# Nanobody replacements against RNA polymerase subunit Rpo6

The target is DNA-directed RNA polymerase subunit Rpo6, from the TACK group of archaea.

Target sequence: MSEECKIELGPPHLTKFERAVIVGVRALQLSIGAPPLIDISKLPKRDALIIAREELRRGLLPITVKRRTQSGKEVLVPLDCLLKKEKEVFGEVPKLM

Starting nanobody (VHH): QVQLQESGGGLVQAGGSLRLSCTYSGQISRIFGLGWFRQAPGKERETVATILRRTGYTQYADAVKGRFTISRDNAKDTVYLEMNSLKPEDTAVYYCASKDYGSINFAFINWGQGTQVTVSS

The two are predicted to dock like this:
Amino acid sequence: MSEECKIELGPPHLTKFERAVIVGVRALQLSIGAPPLIDISKLPKRDALIIAREELRRGLLPITVKRRTQSGKEVLVPLDCLLKKEKEVFGEVPKLM
Amino acid sequence: QVQLQESGGGLVQAGGSLRLSCTYSGQISRIFGLGWFRQAPGKERETVATILRRTGYTQYADAVKGRFTISRDNAKDTVYLEMNSLKPEDTAVYYCASKDYGSINFAFINWGQGTQVTVSS
Repeated sequence: MSEECKIELGPPHLTKFERAVIVGVRALQLSIGAPPLIDISKLPKRDALIIAREELRRGLLPITVKRRTQSGKEVLVPLDCLLKKEKEVFGEVPKLM
Repeated sequence: QVQLQESGGGLVQAGGSLRLSCTYSGQISRIFGLGWFRQAPGKERETVATILRRTGYTQYADAVKGRFTISRDNAKDTVYLEMNSLKPEDTAVYYCASKDYGSINFAFINWGQGTQVTVSS
């Protein structure tokens, strides 16, 4: 019926810089005690960076990505929408393992 | 604001089935995920099942795995909990709740009023 995931600004995928910031911040949160969003018993390593990358890959992070036009207007783009569009355009992102 | 309304509760005999519905409205674009929670008398509220609105990713409490199924119908802005093989220990008030994008502590912050489920032996 209606289109749920329209990317209002920027490419229809998560950029390398956006990915690095998201993973880095989440890994820091995990390192200081935030509970994981996944069952970590099945991961090859229980490293905060590995956990953060897997949480991102599964689309479990309730965050929006801030993007800015050259005029300075800011748009908040749901992360899970970017991941969905990325999969539609480029295919499945490989697991980290 | 996000509004949540549960329905479908009632009295059912052990081994029976029941389907709960939760219709959400308002600022739906804020909703990242939804879930079903329950609280029995004298006990703390506990997570039953959760679902991500856009992707459909689900998680279940161990106590309900294999018996309960959470699903969503985004065209109807509705989340369901299908409950099978019900036991007396499933008796509780069942709540629908939602989690917004931007949640700092990943908390469910929007809550329905609850619907009573009673499972008789």

The site centres on a hydrophobic target loop containing Leu60, Leu61 and Pro62. Around it lie target Leu37, the strand residues Thr64 and Pro78, the helical residues Arg26, Arg58 and Asp80, and an acidic N-terminus. Residues are numbered sequentially along each chain, not by an antibody scheme.

All structures are computed, as is every verdict on whether a change strengthens, weakens or maintains binding. Each candidate is compared with the parent sequence, the best design so far, and only beneficial replacements are carried forward.

## Candidate 1: K99R

Lys99, in the binder's CDR3, rests against target Pro62. Arginine here is predicted to be deleterious. It keeps the positive charge but makes no lasting target contact, so its broader tip may fit less well in this version of the loop.

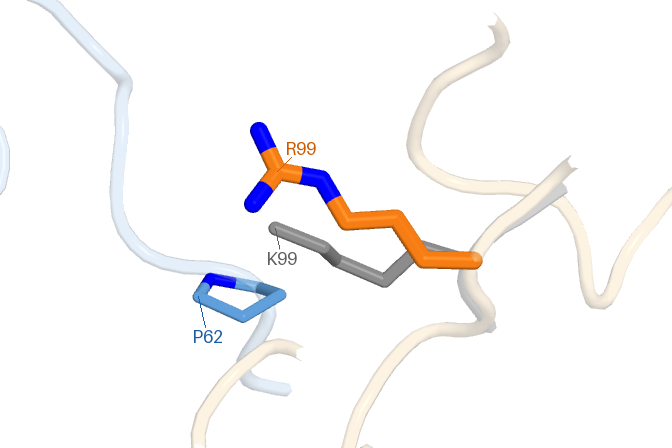
K99R beside target Pro62, with the old side chain gray, the new one orange and the target blue. Dashes in these pictures mark polar contacts in a single prediction; some don't hold up in repeat predictions, and the text doesn't count them.

## Candidate 2: Y57A/G102P

Binder Tyr57, in CDR2, hydrogen-bonds to target Arg58 and lies against it and Leu60. Gly102, in CDR3, forms a main-chain hydrogen bond with target Pro62. The pair is predicted to be strongly deleterious, and no reliable binding geometry emerges. Alanine removes the ring, while proline restricts the backbone and lacks an amide hydrogen. Either could be responsible.

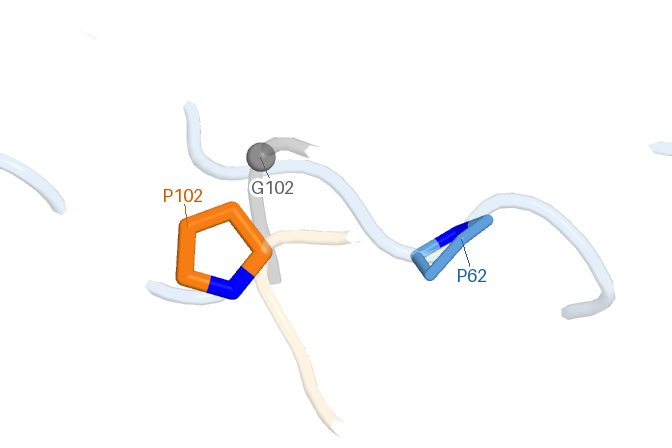
G102P beside target Pro62.

## Candidate 3: D100P

Asp100, in CDR3, only grazes target Pro62. Proline is predicted to be beneficial, and D100P enters the parent sequence. Pro100 is just as peripheral, but binder Arg54 gains packing and a salt bridge with target Glu4. The effect is probably indirect: proline may stiffen CDR3, and it removes a negative charge from a binder facing several acidic residues.

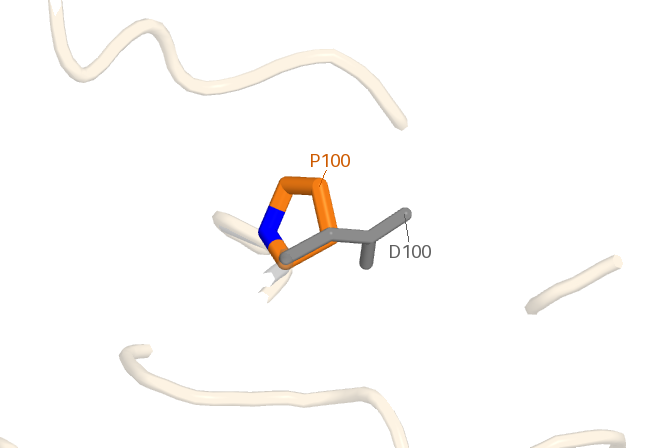
D100P, with no target residue near enough to draw.

## Candidate 4: G33S

Gly33, in CDR1, has no persistent contact with the target. The replacement is predicted to be beneficial and joins D100P in the parent sequence. Ser33 also stays clear of the target. Binder Gln59 now meets target Leu60, but Arg54 gives up its new contacts with target Glu4, and framework Lys65 approaches the like-charged target Lys42. These mixed shifts do not explain the gain, though serine might steady the backbone beside binder Phe32.

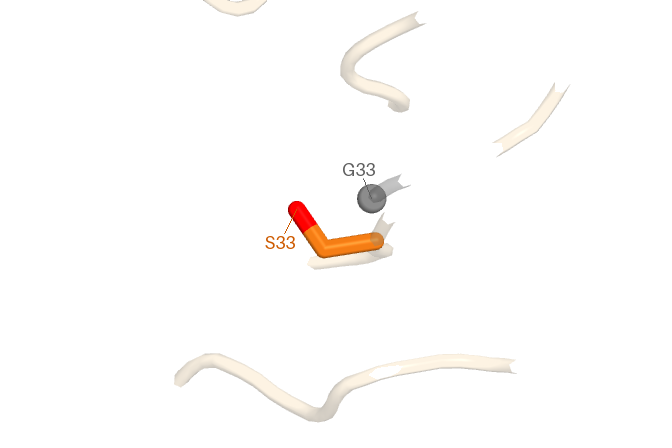
G33S, with no target residue within drawing range.

## Candidate 5: F108W

Phe108 lies late in CDR3, without steady target contact. Tryptophan is predicted to be neutral, so phenylalanine stays. The larger ring does not engage the target either, and a new salt bridge from binder Arg54 to target Glu3 brings no evident advantage.

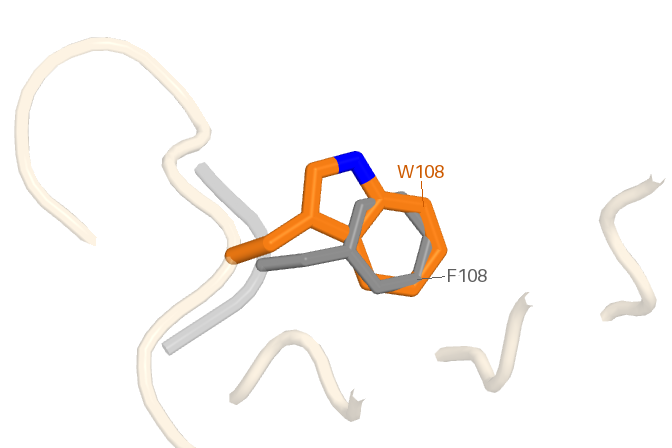
F108W, with no target residue close enough to show.

## Candidate 6: L52P/Y101M

Leu52, in CDR2, touches target Leu60. Tyr101, in CDR3, covers target Thr64, Pro78 and Asp80 and hydrogen-bonds to Asp80. Together the replacements are predicted to be severely deleterious, leaving the placement of the binder uncertain. Proline could distort CDR2, and methionine has neither ring nor hydroxyl, but their effects cannot be separated here.

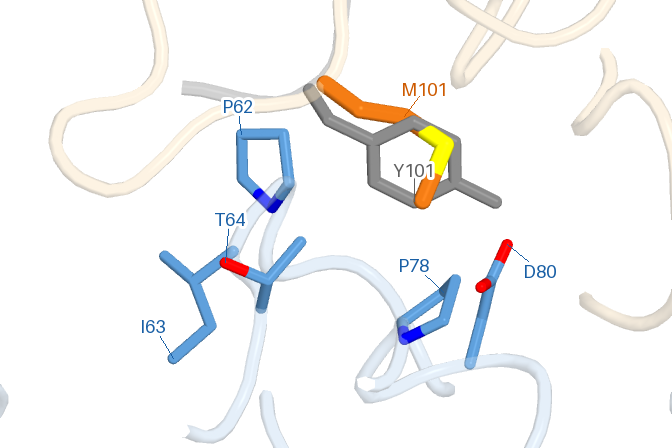
Y101M laid onto the earlier design's pose, near target Pro62, Ile63, Thr64, Pro78 and Asp80.

## Candidate 7: F106H

The CDR3 residue Phe106 nestles among target Arg26, Leu37, Leu61 and Pro62. Histidine is predicted to be strongly deleterious. It holds no stable target contact, and binder Lys99 leaves target Pro62 as Tyr101 and Ile104 move against it. A smaller, polar ring probably suits this largely hydrophobic patch poorly.

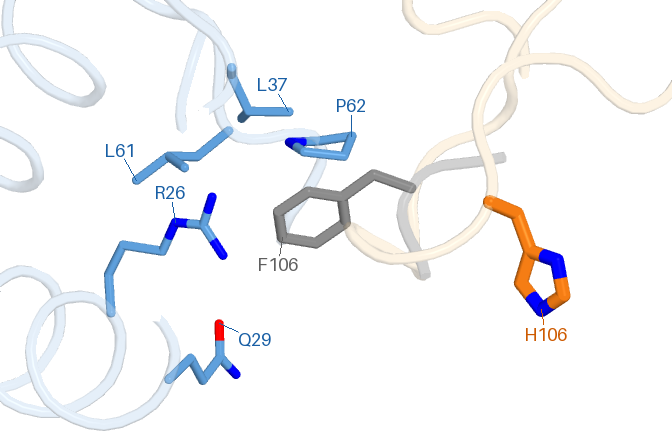
F106H near target Arg26, Gln29, Leu37, Leu61 and Pro62.

## Candidate 8: Y101N

Asparagine replaces binder Tyr101, which spans target Thr64, Pro78 and Asp80. This candidate is predicted to be highly deleterious. Asn101 only brushes target Pro62, Pro78 and Asp80, and the hydrogen bond to Asp80 is gone. Binder Ser103 gains packing and a backbone bond with target Pro62, and Arg54 pairs with target Glu4, but these apparently cannot make up for the ring and its hydroxyl.

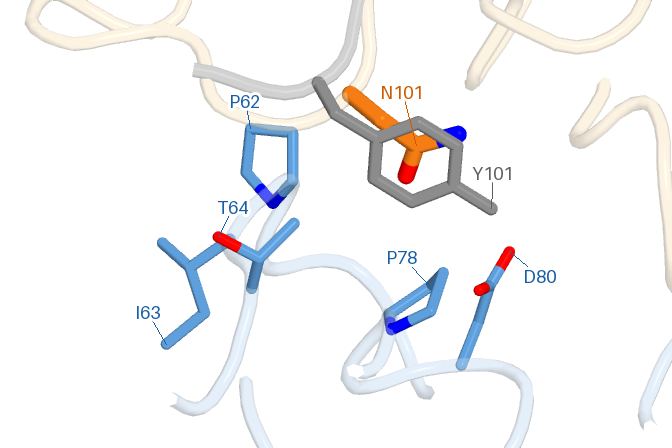
Y101N near target Pro62, Ile63, Thr64, Pro78 and Asp80.

## Candidate 9: F106P

Proline takes the place of binder Phe106 against target Arg26, Leu37, Leu61 and Pro62. The change is predicted to be strongly deleterious. Pro106 reaches only Pro62, while binder Gln59 loses target Leu60 and Lys99 loses target Pro62. Taken with histidine, this suggests that the position needs size as well as nonpolar character.

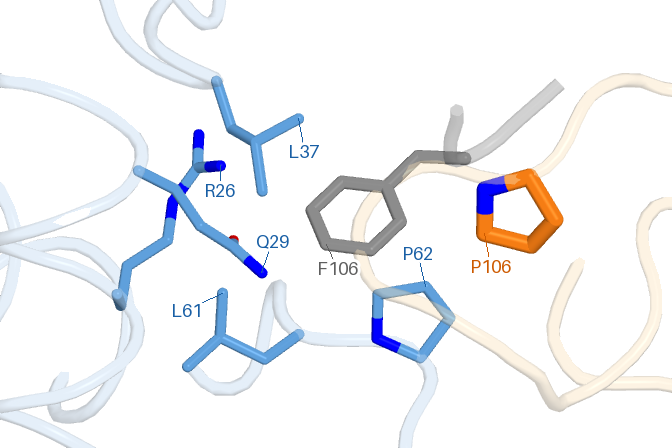
F106P near target Arg26, Gln29, Leu37, Leu61 and Pro62.

## Candidate 10: Y101R

Binder Tyr101 both packs against and hydrogen-bonds to target Asp80, next to Thr64 and Pro78. Arginine is predicted to be severely deleterious. It forms a salt bridge with Asp80 but abandons the packing. Binder Ser103 bonds to the backbone of target Pro62 and Phe106 reaches target Ile63, without rescuing the candidate. As with asparagine, polar interactions seem a poor substitute for tyrosine's flat surface.

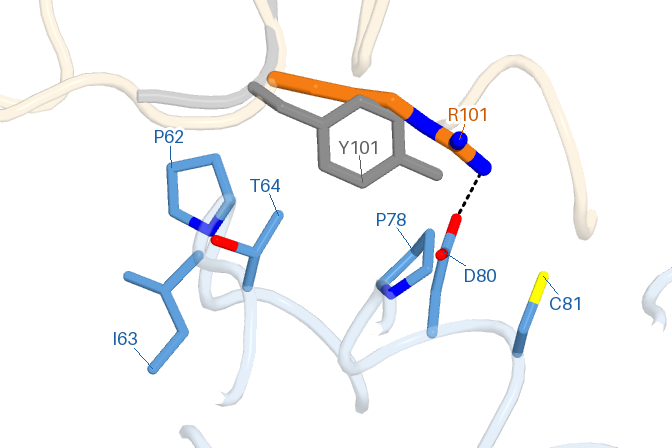
Y101R near target Pro62, Ile63, Thr64, Pro78, Asp80 and Cys81.

## Candidate 11: F32A

Phe32, in CDR1, lies across target Leu60, Leu61, Pro62 and Asp80. Trimming it to alanine is predicted to be strongly deleterious, and the complex can no longer be modelled with confidence. A methyl group presumably leaves too much of the hydrophobic loop uncovered.

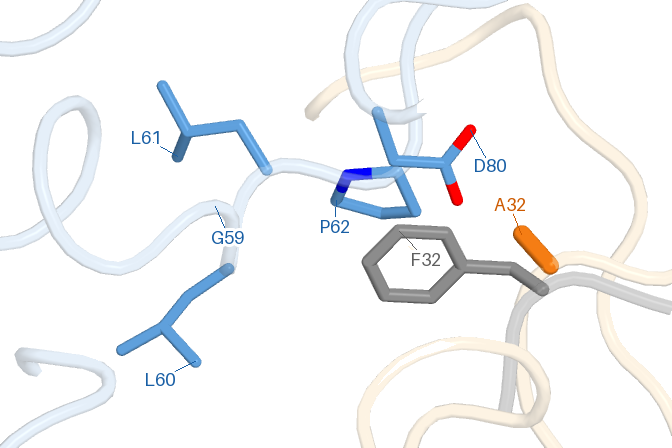
F32A near target Gly59, Leu60, Leu61, Pro62 and Asp80.

## Candidate 12: K99F/G102M

Binder Lys99 and Gly102 both meet target Pro62, through packing and a backbone hydrogen bond respectively. The combination is predicted to be highly deleterious and yields no dependable pose. Added hydrophobic bulk may disturb CDR3, though neither replacement can be singled out.

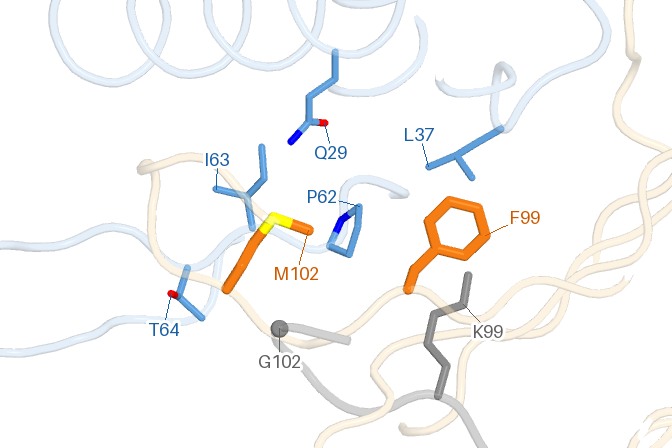
K99F/G102M near target Gln29, Leu37, Pro62, Ile63 and Thr64.

## Candidate 13: Y57I

Binder Tyr57 contacts target Arg58 and Leu60, with a hydrogen bond to the former. Isoleucine is predicted to be neutral and is not adopted. Ile57 only skims both residues, binder Gln59 loses target Leu60, and Tyr101 picks up target Pro62. The ring and hydrogen bond at position 57 therefore appear dispensable.

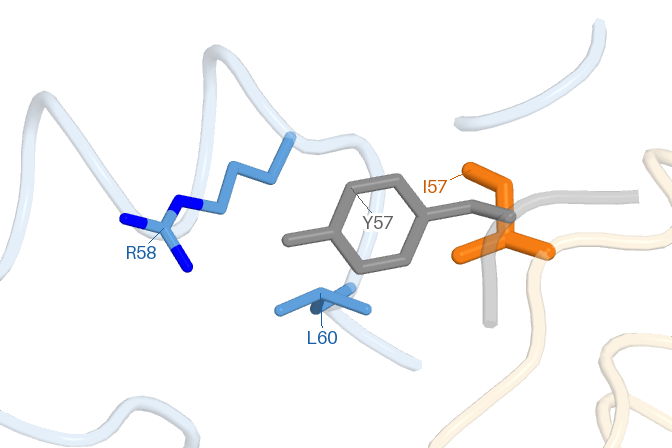
Y57I beside target Arg58 and Leu60.

## Candidate 14: R53Y/G102P

In the parent sequence, CDR2 Arg53 forms a salt bridge with target Glu3, and Gly102 bonds to the main chain of target Pro62. These replacements are predicted to be strongly deleterious, with no trustworthy arrangement of the complex. G102P is shared with candidate 2, which casts suspicion on the proline, but it is not tested alone.

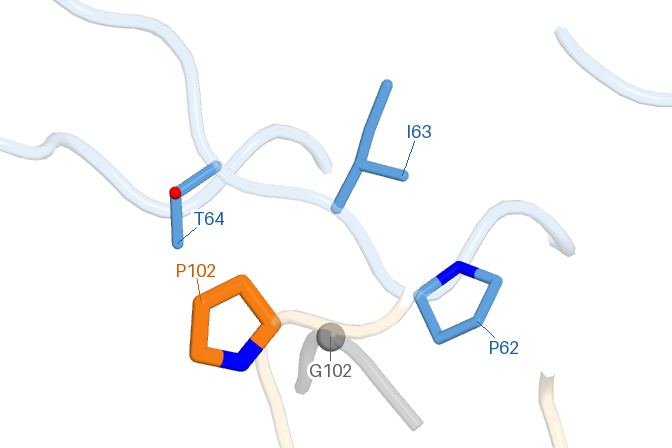
G102P laid onto the earlier design's pose, near target Pro62, Ile63 and Thr64.

## Candidate 15: K99R/G102N

Binder Lys99 leans on target Pro62, and Gly102 hydrogen-bonds to its backbone. The pair is predicted to be beneficial, and both replacements enter the parent sequence.

Arg99 now keeps the Pro62 contact. Asn102 preserves the backbone bond and adds hydrogen bonds to target Thr64, including its main chain. Binder Tyr101 extends onto target Pro62 and Ile63, and Phe106 also reaches Ile63. Asparagine readily adopts backbone shapes typical of glycine, so it may preserve the turn while offering an amide to the target strand. Since K99R alone was predicted to be deleterious, Asn102 is a plausible source of the gain, but the earlier parent differed and only the pair is tested here.

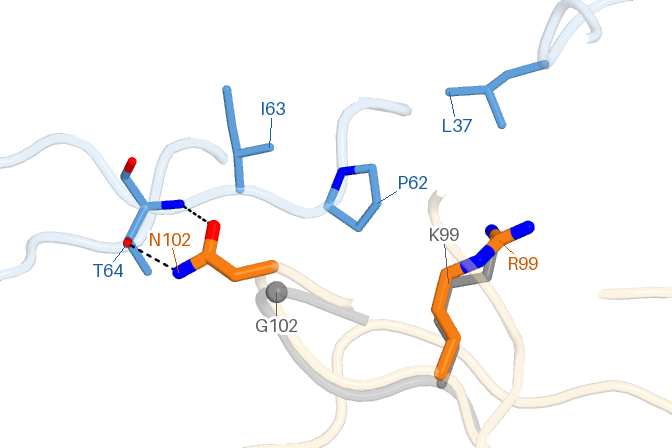
K99R/G102N near target Leu37, Pro62, Ile63 and Thr64.

## Candidate 16: L52N

Binder Leu52 sits against target Leu60. Asparagine is predicted to be neutral, and leucine remains. Asn52 hydrogen-bonds to target Asp80 instead, while binder Arg54 loses its salt bridge to Asp80 and its packing on target Cys5. The gains and losses may roughly cancel.

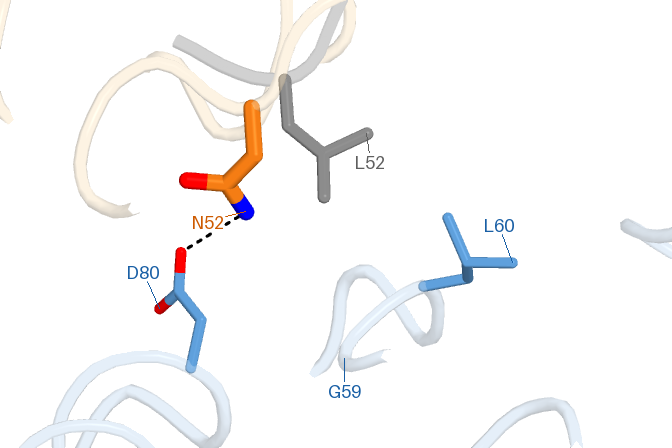
L52N near target Gly59, Leu60 and Asp80.

## Candidate 17: F106P

Binder Phe106 now touches target Ile63 as well as Arg26, Leu37, Leu61 and Pro62. In this background too, proline is predicted to be strongly deleterious. Pro106 has no lasting target contact, and binder Arg53 switches from target Glu3 to Glu4. The added bonds at position 102 apparently cannot offset losing the large hydrophobic ring.

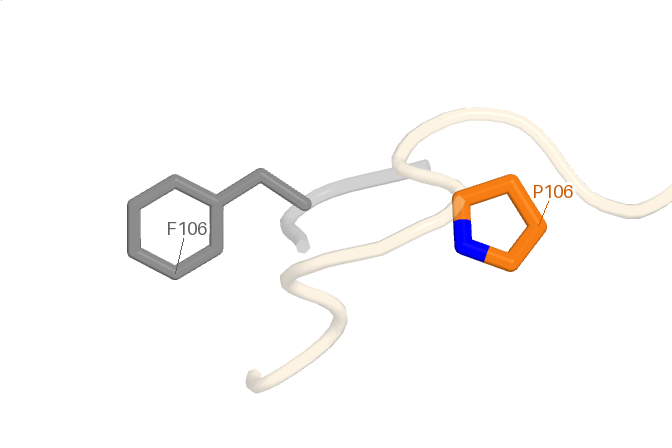
F106P, with the old binder laid onto the new pose and no target residue near enough to draw.

## Candidate 18: I109V

Ile109, at the end of CDR3, makes no steady target contact. Valine is predicted to be neutral and is not kept. It likewise stays off the target, which probably explains why losing one carbon matters little.

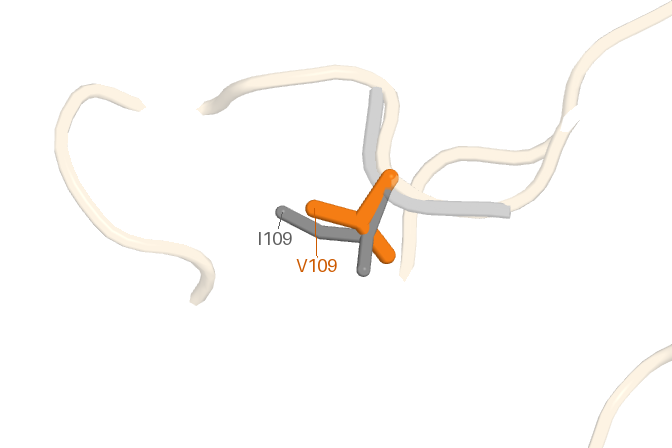
I109V, with no target residue within drawing range.

## Candidate 19: R53Y

Binder Arg53 forms a salt bridge with target Glu3. On its own, tyrosine is predicted to be neutral, so the parent sequence stands. Tyr53 only grazes Glu3, suggesting that this salt bridge contributes little. That points further toward G102P as the problem in candidate 14, although the parents differ.

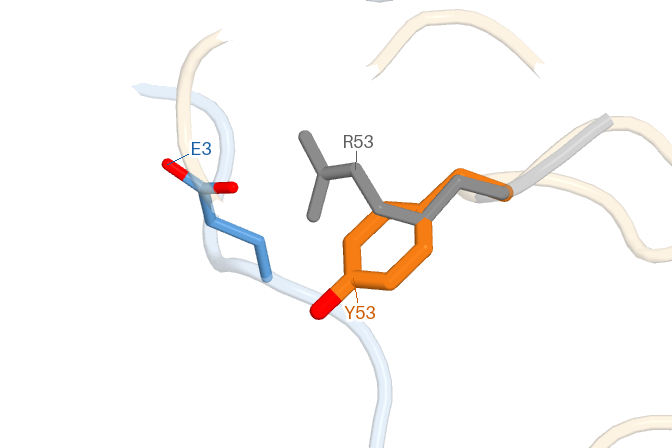
R53Y beside target Glu3.

## The final design

The best design is candidate 15, which carries G33S/K99R/D100P/G102N. It is predicted to bind far better than the starting nanobody, and its interface is modelled with confidence.

Final sequence: QVQLQESGGGLVQAGGSLRLSCTYSGQISRIFSLGWFRQAPGKERETVATILRRTGYTQYADAVKGRFTISRDNAKDTVYLEMNSLKPEDTAVYYCASRPYNSINFAFINWGQGTQVTVSS

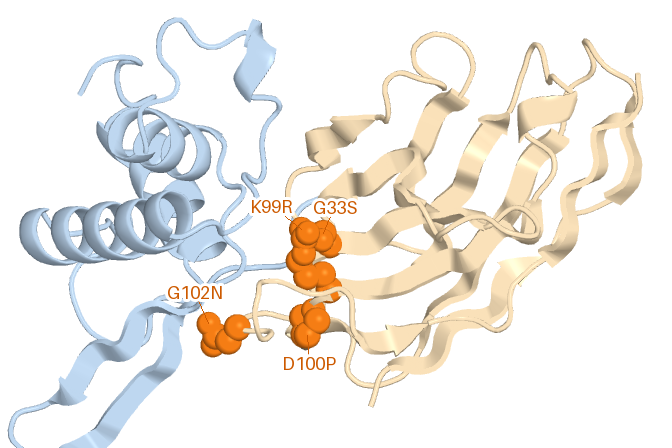
The final complex, with the target pale blue, the binder pale orange and side chains that differ from the start as orange spheres.

## What this target wants from a binder

The predictions favor large aromatic side chains around the target's Leu60–Ile63 loop. Binder Phe32 covers Leu60, Leu61 and Pro62, Phe106 fills the patch beside Arg26 and Leu37, and Tyr101 lies over Thr64 and Pro78 while hydrogen-bonding to Asp80.

They also favor a backbone hydrogen bond from binder position 102 to target Pro62, best seen with asparagine, which also engages target Thr64 and is paired with Arg99. Binder Ser33 and Pro100 appear to help indirectly. Positions 52, 53, 57, 108 and 109 each tolerate the single replacement tried, without predicted gain.

The changes to avoid are those that shrink the three aromatic anchors or swap them for more polar side chains, even when a salt bridge results. Proline at binder position 102 and the combinations L52P/Y101M and K99F/G102M are also disfavored, though the individual contributions remain unresolved.